# Mutating a helical minibinder against a tail assembly chaperone

The starting design was an 81-residue minibinder of three helices, with the first two lying against its target, a tail assembly chaperone from Micrococcaceae. Nothing was measured at the bench: all structures and effects on binding were computed predictions.

Target sequence: MARAAAPKPKYLVVENVLKCQTPNGELSLPLTVKFGTVRKLMGGEEKTQFEEFEFFMSKIFSAANNKALDELDTADAAEILTEYSQALAARMSVSMGKSVGSADSSENTEGQ

Starting binder sequence: SREELEEAMRLFKRAFAEFEEREEELSEDDFEELARITHQFLVTFLEAFALMLAGEDEEVIERLIRRLFRLTRRFRRRLRQ

Predicted starting complex, target first:
């Protein structure tokens, strides 16, 4: 009697969403950030880096997603945020490469 | 490095305020390029912060911080052309 199912990947990018398997269930984090949101994040007065991060989270994630993250153990939340940032950066690199080519080339040539 | 990350954001926000003041004077090409740089900055900042929170190697984080300063310089040069 076969009871084993293929394990779900802990992190999976589907289209523009990062799906995270957590102890509390699946969490779906959007990988799209509208420029209007970028304006809000970049506007305003100086904040500490932690305040900037919390402000960023409040603007890019739904209240439900933020609540779900807040209910996770800190180690689990940090891992998810690391995976999210890397997925966002990877998506940006591919998308911007098609749209902005020269900027990516400059990055590659500087090295250090 | 925490201080460098805060400085990077501070400098970019000052440049971004200048962009917002002059936005209607920019060509479509300049606006698009400045917007692209802004998006790259935001994503790079998030990556640097998340890696710092996760306790990643300082060398990787410092590379991202240098990229943040480089993006700010590109932004300012393009804005002031």
């Amino acid at each position: 009697m076969a009871r084993a199912a293929a394990p779900k990947p802990k992190y999976l990018v589907v289209e523009n969403v990062l799906k995270c398997q957590t102890p509390n269930g699946e969490l779906s984090l959007p990988l799209t950030v509208k420029f209007g949101t970028v304006r809000k994040l970049m506007g305003g007065e100086e904040k500490t880096q932690f305040e900037e991060f919390e402000f960023f989270m409040s603007k890019i994630f739904s209240a439900a997603n933020n609540k779900a993250l807040d209910e996770l153990d800190t180690a689990d939340a940090a891992e998810i945020l690391t995976e999210y940032s890397q997925a966002l950066a990877a998506r940006m690199s591919v998308s911007m490469g098609k749209s902005v080519g020269s900027a990516d080339s400059s990055e590659n040539t500087e090295g250090q | 490095s925490r201080e460098e990350l805060e400085e990077a954001m501070r400098l970019f926000k000052r440049a971004f305020a200048e962009f917002e003041e002059r936005e209607e004077e920019l060509s479509e090409d300049d606006f698009e390029e400045l917007a692209r740089i802004t998006h790259q900055f935001l994503v790079t900042f998030l990556e640097a912060f998340a890696l710092m929170l996760a306790g990643e190697d300082e060398e990787v984080i410092e590379r991202l911080i240098r990229r943040l300063f480089r993006l700010t310089r590109r932004f300012r040069r393009r804005l002031r052309q």

On binder helix 1, M9, F12, K13 and F16 gathered around target M42. Binder K13 also formed a salt bridge with target E52, while binder E20 and E23 paired with target R39. On helix 2, L42 rested against target V38, L41, M42 and F56, and binder L46 against target F53, F56, Y84 and S85.

Each variant was made from the best design so far, called the reference, and compared with it. Mutations were carried forward only when the variant ranked higher.

## 1. R67→A

R67→A left predicted binding about the same. Neither side chain held a steady target contact from this helix 3 position, which may explain the tolerance. Elsewhere, binder E47 gained a hydrogen bond to target Q86, without evident benefit.

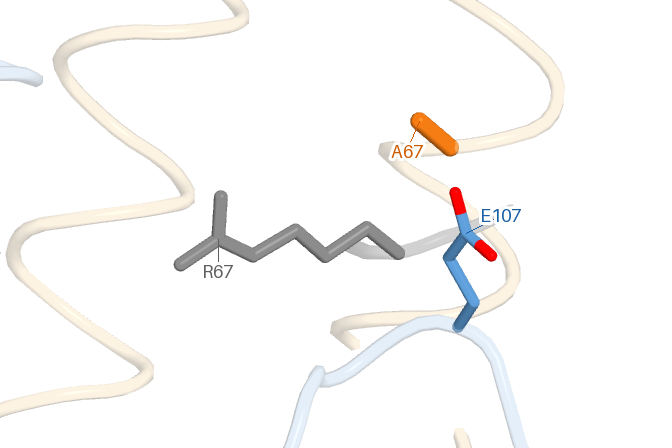
R67→A near target E107, with the old side chain gray, the new one orange and the target blue. Here and below, any dashes link polar atoms that lie close in one sampled model; the description keeps to bonds found in a majority of the models.

## 2. L5→Q and K13→W

With L5→Q and K13→W, predicted affinity was far lower, and the binder could not be placed reliably. On helix 1, L5 had only grazed target Q49, whereas K13 had engaged target M42, E52 and the E45 backbone. Replacing that lysine with a bulky, uncharged ring was a plausible cause, but the mutations were not tested separately.

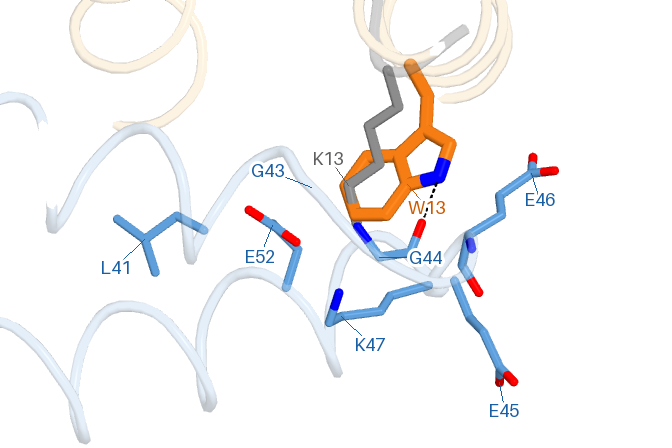
K13→W beside target L41, E45, K47 and E52.

## 3. F49→N

F49→N ranked higher and became the reference. The helix 2 phenylalanine had leaned on target Q49, F50 and F53. Asparagine kept the F53 contact and hydrogen-bonded to target Q49, suggesting that a small amide suited this partly polar spot. Binder T38 also gained contact with target M42, and binder L51 with target T82.

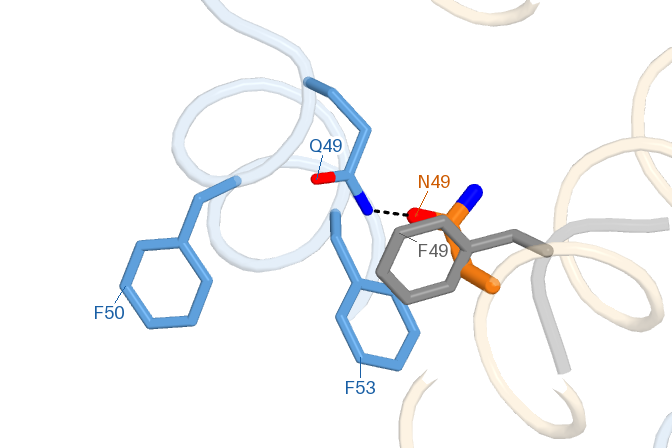
F49→N with target Q49, F50 and F53.

## 4. A35→M and L42→P

Predicted binding was weaker after A35→M and L42→P, both on helix 2. Methionine touched target F35 as alanine had, but proline lost leucine's contacts with target V38 and L41. Binder T38 and L51 also parted from target V38 and T82, respectively. Proline is short and interrupts a helix's backbone hydrogen bonds, making it the likelier cause, though neither mutation was isolated.

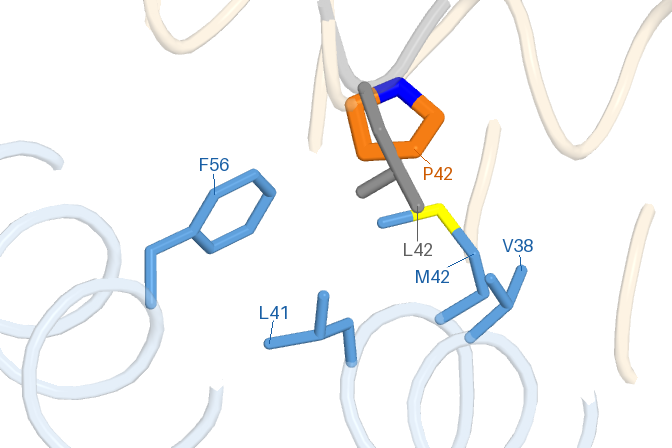
L42→P among target V38, L41, M42 and F56.

## 5. H39→N

H39→N made little difference to predicted affinity. In the reference, this helix 2 histidine touched target F35, V38 and M92; the smaller asparagine reached only M92. Binder T38 lost target V38 too, so some packing here appeared dispensable.

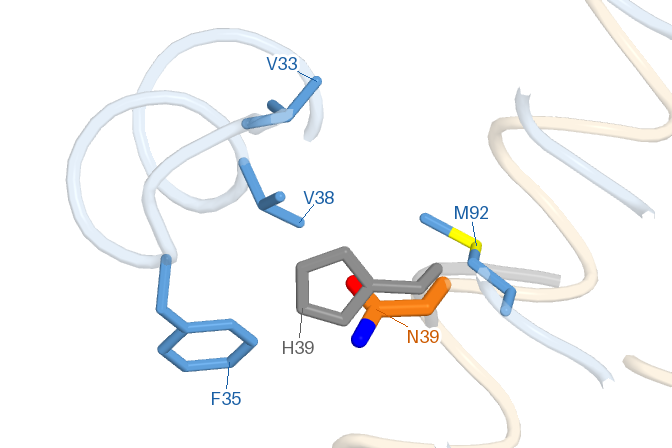
H39→N with target V33, F35, V38 and M92.

## 6. F31→I

The F31→I variant ranked about level with the reference. Phenylalanine had reached from helix 2 to target F35, while isoleucine made no lasting contact. That meeting of aromatic rings probably contributed little.

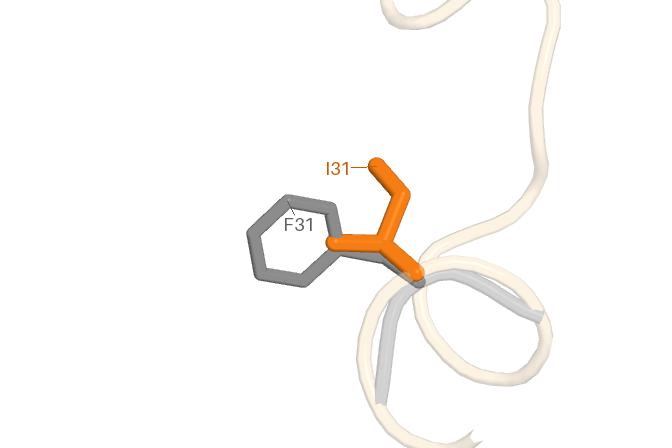
F31→I, with the old binder overlaid on the new pose and no target residue near enough to draw.

## 7. L51→D

L51→D made predicted binding far weaker. Leucine on helix 2 had rested against target T82, and the variant yielded no trustworthy bound arrangement. Burying a charge in place of a hydrophobic side chain is costly, and aspartate also suits helices poorly. Either might have mattered, but the contacts could not settle the cause.

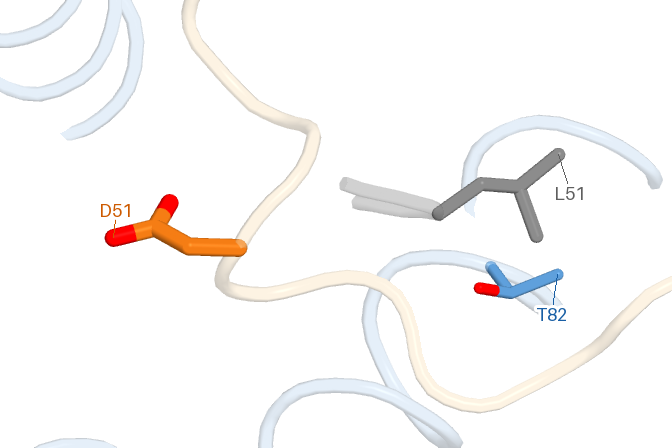
L51→D near target T82, with the variant overlaid on the earlier design's pose.

## 8. V43→A

Predicted affinity was higher with V43→A, which joined N49 in the reference. Alanine touched target L88 and A89, just as valine had. Along the same helix, binder H39 regained a hydrogen bond to the target V33 backbone, and binder E47 met and hydrogen-bonded to target Q86. The smaller, helix-favoring residue may have let helix 2 settle more comfortably.

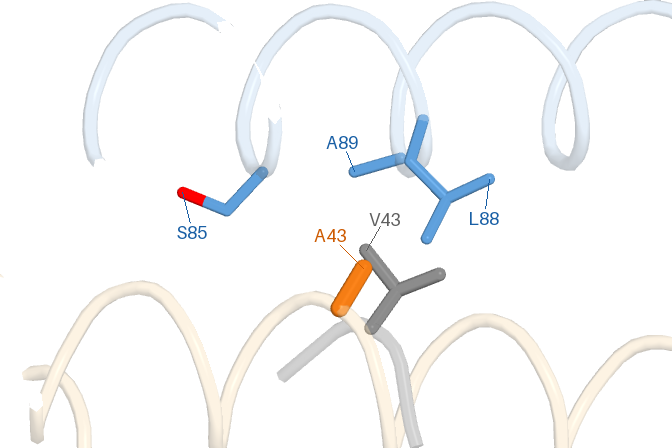
V43→A facing target S85, L88 and A89.

## 9. A43→W

A43→W left the ranking essentially unchanged, so alanine stayed. Tryptophan kept target L88, gave up A89 and reached target V33 and F56. Binder R2 gained contact with target Q49, but binder H39 lost its backbone hydrogen bond, and T38 and E47 lost some packing. Gains and losses may have cancelled; small size was evidently not required here.

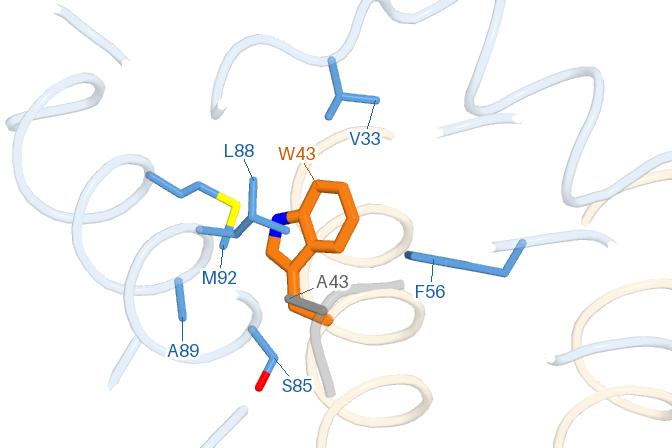
A43→W among target V33, F56, L88, A89 and M92.

## 10. K13→E and F16→V

Together, K13→E and F16→V ranked far lower, and no dependable complex emerged. Binder K13 had paired with target E52, which glutamate would be expected to repel. Binder F16 had covered target F35, V38, R39 and M42, a wide span for valine. Either mutation, or both, could have been responsible.

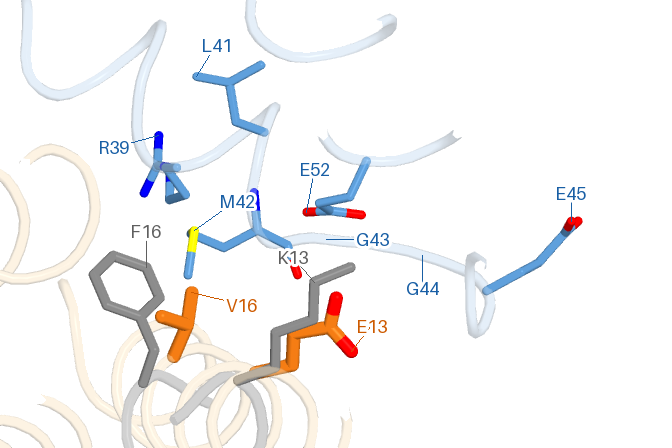
K13→E and F16→V with target R39, M42, E45 and E52.

## 11. R10→H

Predicted binding held steady with R10→H. The helix 1 arginine's salt bridge to target E46 gave way to histidine lying against E46 and hydrogen-bonding to the target K47 backbone. One polar interaction seemed able to replace the other.

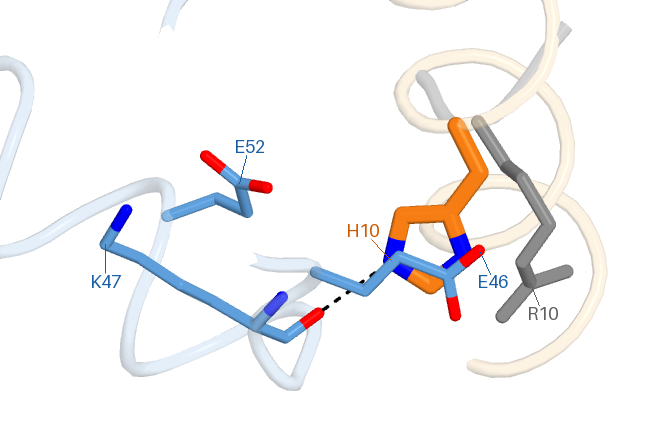
R10→H near target E46, K47 and E52.

## 12. N49→Q

N49→Q gave lower predicted affinity. Both amides touched target Q49 and F53, but the longer glutamine directed its hydrogen bond to the backbone of target Q49. Binder R2 also gained contact with that residue. The extra methylene may have made the geometry less favorable despite the similar chemistry.

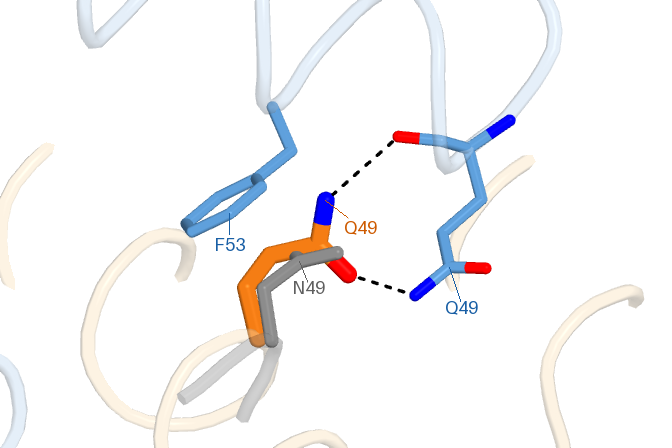
Binder N49→Q beside target Q49 and F53.

## 13. F16→I and E20→Y

Predicted binding was far weaker with F16→I and E20→Y. Isoleucine kept only target M42 from phenylalanine's broad patch, and tyrosine merely brushed target R39, where glutamate had formed a salt bridge. Binder F19 also lost target F35, and binder H39 its hydrogen bond to target V33. Lost packing and lost charge pairing were both plausible causes, and could not be separated.

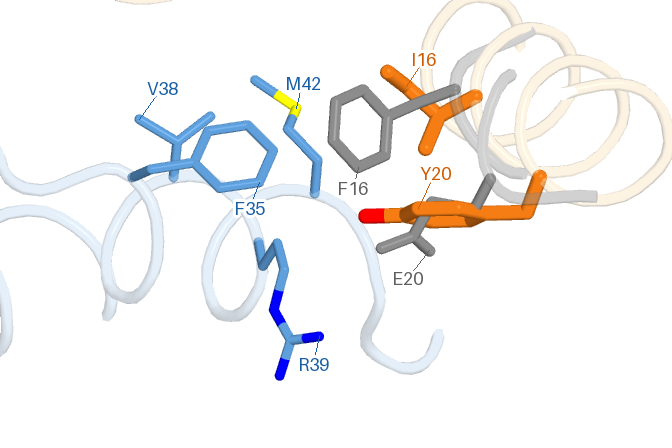
F16→I and E20→Y with target F35, V38, R39 and M42.

## 14. R2→Q and F12→M

The variant carrying R2→Q and F12→M ranked higher, and both mutations entered the reference. Near the start of helix 1, arginine had scarcely reached target Q49, whereas glutamine lay against it and formed a hydrogen bond. Methionine preserved the contact with target M42, although binder F41 lost its own. The new amide pairing offered an explanation, but neither mutation could be credited alone.

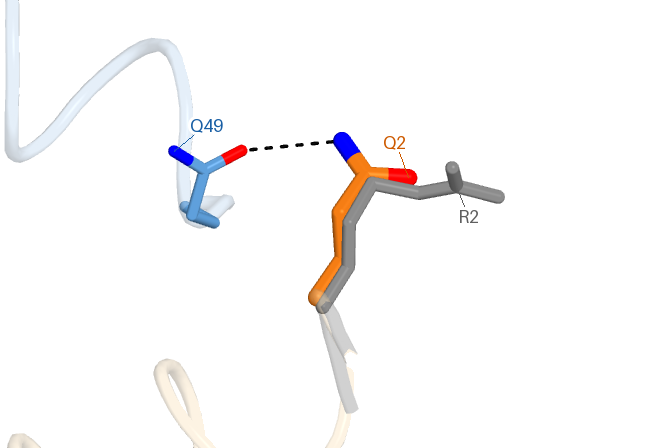
R2→Q beside target Q49.

## 15. M9→F

M9→F produced no clear shift in predicted affinity. The ring touched target M42 and E52 from helix 1, as methionine had, while binder E47 lost its packing against target Q86. Either hydrophobic side chain appeared adequate.

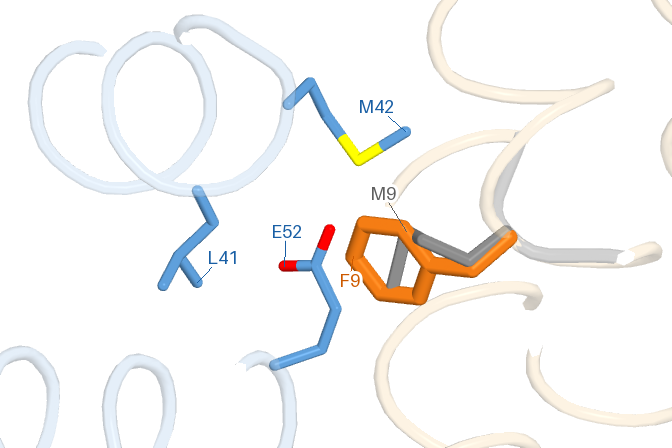
M9→F with target L41, M42 and E52.

## 16. M9→F and L46→M

Combining M9→F with L46→M left predicted binding much as it was. Binder position 9 kept its partners, while methionine at 46 traded target F53 for I60 and retained F56, Y84 and S85. Binder F41 and F45 picked up target M42 and F53, respectively. This largely hydrophobic patch seemed to accept rearranged packing without rewarding it.

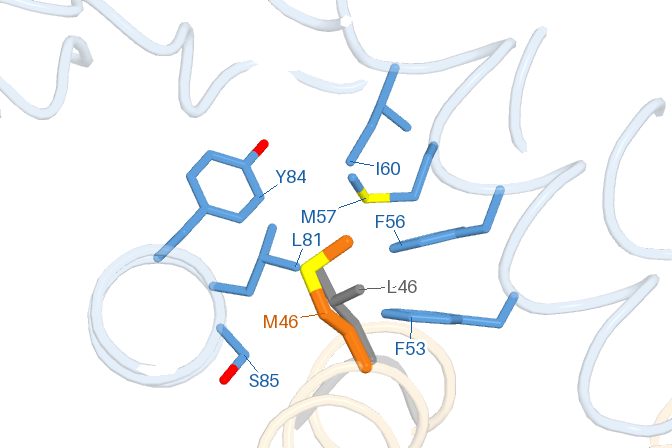
L46→M among target F53, F56, I60, Y84 and S85.

## 17. M52→Q

With M52→Q, the design ranked about the same. Glutamine on helix 2 hydrogen-bonded to target Q49, which methionine had only skimmed. A new hydrogen bond must repay the cost of displacing water, and this one may only have broken even.

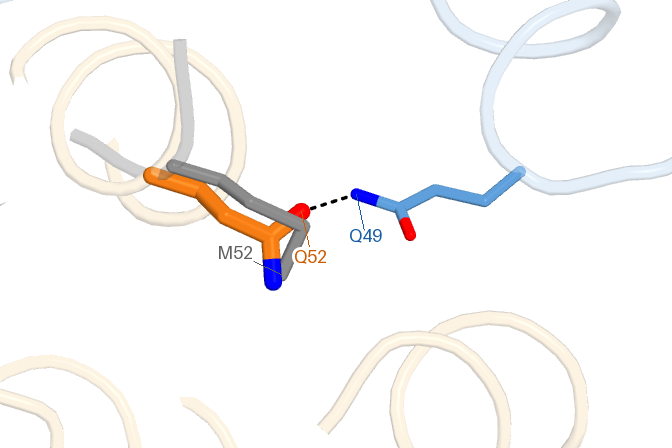
M52→Q beside target Q49.

## 18. S1→G and M9→F

Predicted affinity was little changed by S1→G and M9→F. The binder's first residue had no persistent target contact in either form, and phenylalanine again met target M42 and E52. Binder E47 lost packing against target Q86, as with M9→F alone, so glycine seemed to add nothing.

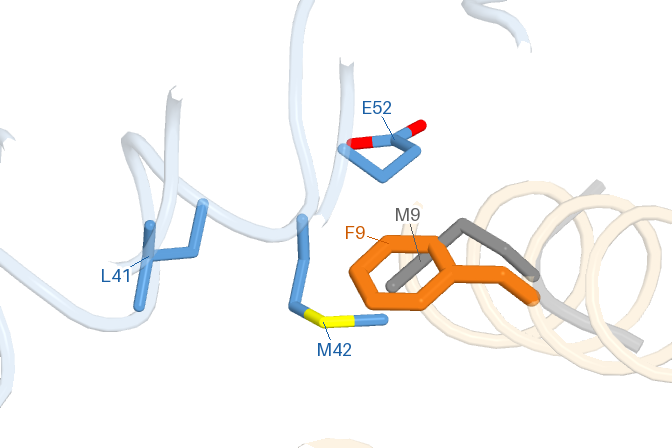
M9→F near target L41, M42 and E52.

## 19. Q2→R and L71→F

Q2→R with L71→F ranked on a par with the reference and was not kept. The restored arginine now touched and hydrogen-bonded to target Q49, as glutamine had, while position 71 on helix 3 made no steady contact either way. This cautioned against attributing the gain in variant 14 to glutamine alone.

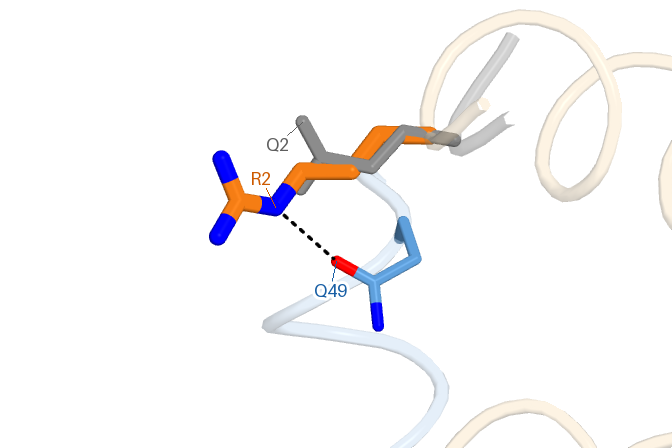
Q2→R beside target Q49.

## The final design and what the target wants

The best design was variant 14, carrying R2→Q, F12→M, V43→A and F49→N. It ranked far higher than the start, and its interface was predicted with confidence.

Final binder sequence: SQEELEEAMRLMKRAFAEFEEREEELSEDDFEELARITHQFLATFLEANALMLAGEDEEVIERLIRRLFRLTRRFRRRLRQ

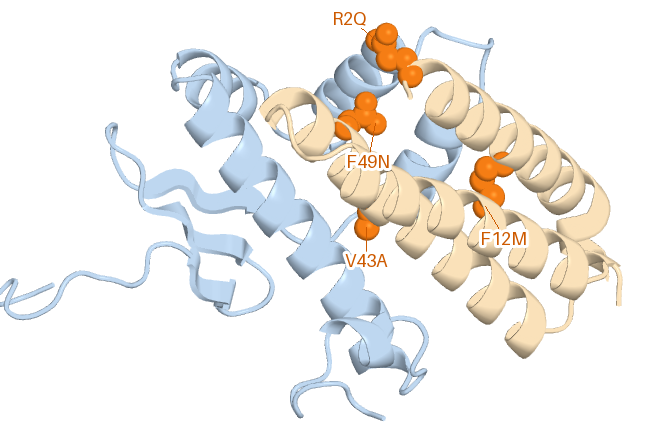
The final complex, with the target pale blue, the binder pale orange and side chains that differ from the start as orange spheres.

On binder helix 1, the predictions favored hydrophobic cover for target F35, V38 and M42, flanked by complementary charges. That meant a broad aromatic ring at binder position 16, lysine at 13 facing target E52, and glutamate at 20 facing target R39, although the evidence for each came from paired mutations. Methionine served at binder position 12, and either methionine or phenylalanine at 9.

On helix 2, they favored leucine at 42, leucine or methionine at 46 against the target's aromatic patch, and leucine at 51 against target T82. At binder position 43, alanine outranked valine, and tryptophan did about as well as alanine. At binder position 49, the short amide of asparagine suited target Q49 better than phenylalanine or glutamine did.

Binder positions 10, 31, 39, 52 and 67 tolerated the substitutions tried. The predictions argued against aspartate at 51 and, less directly, against proline within helix 2, smaller branched residues at 16, and giving up the charges at 13 and 20.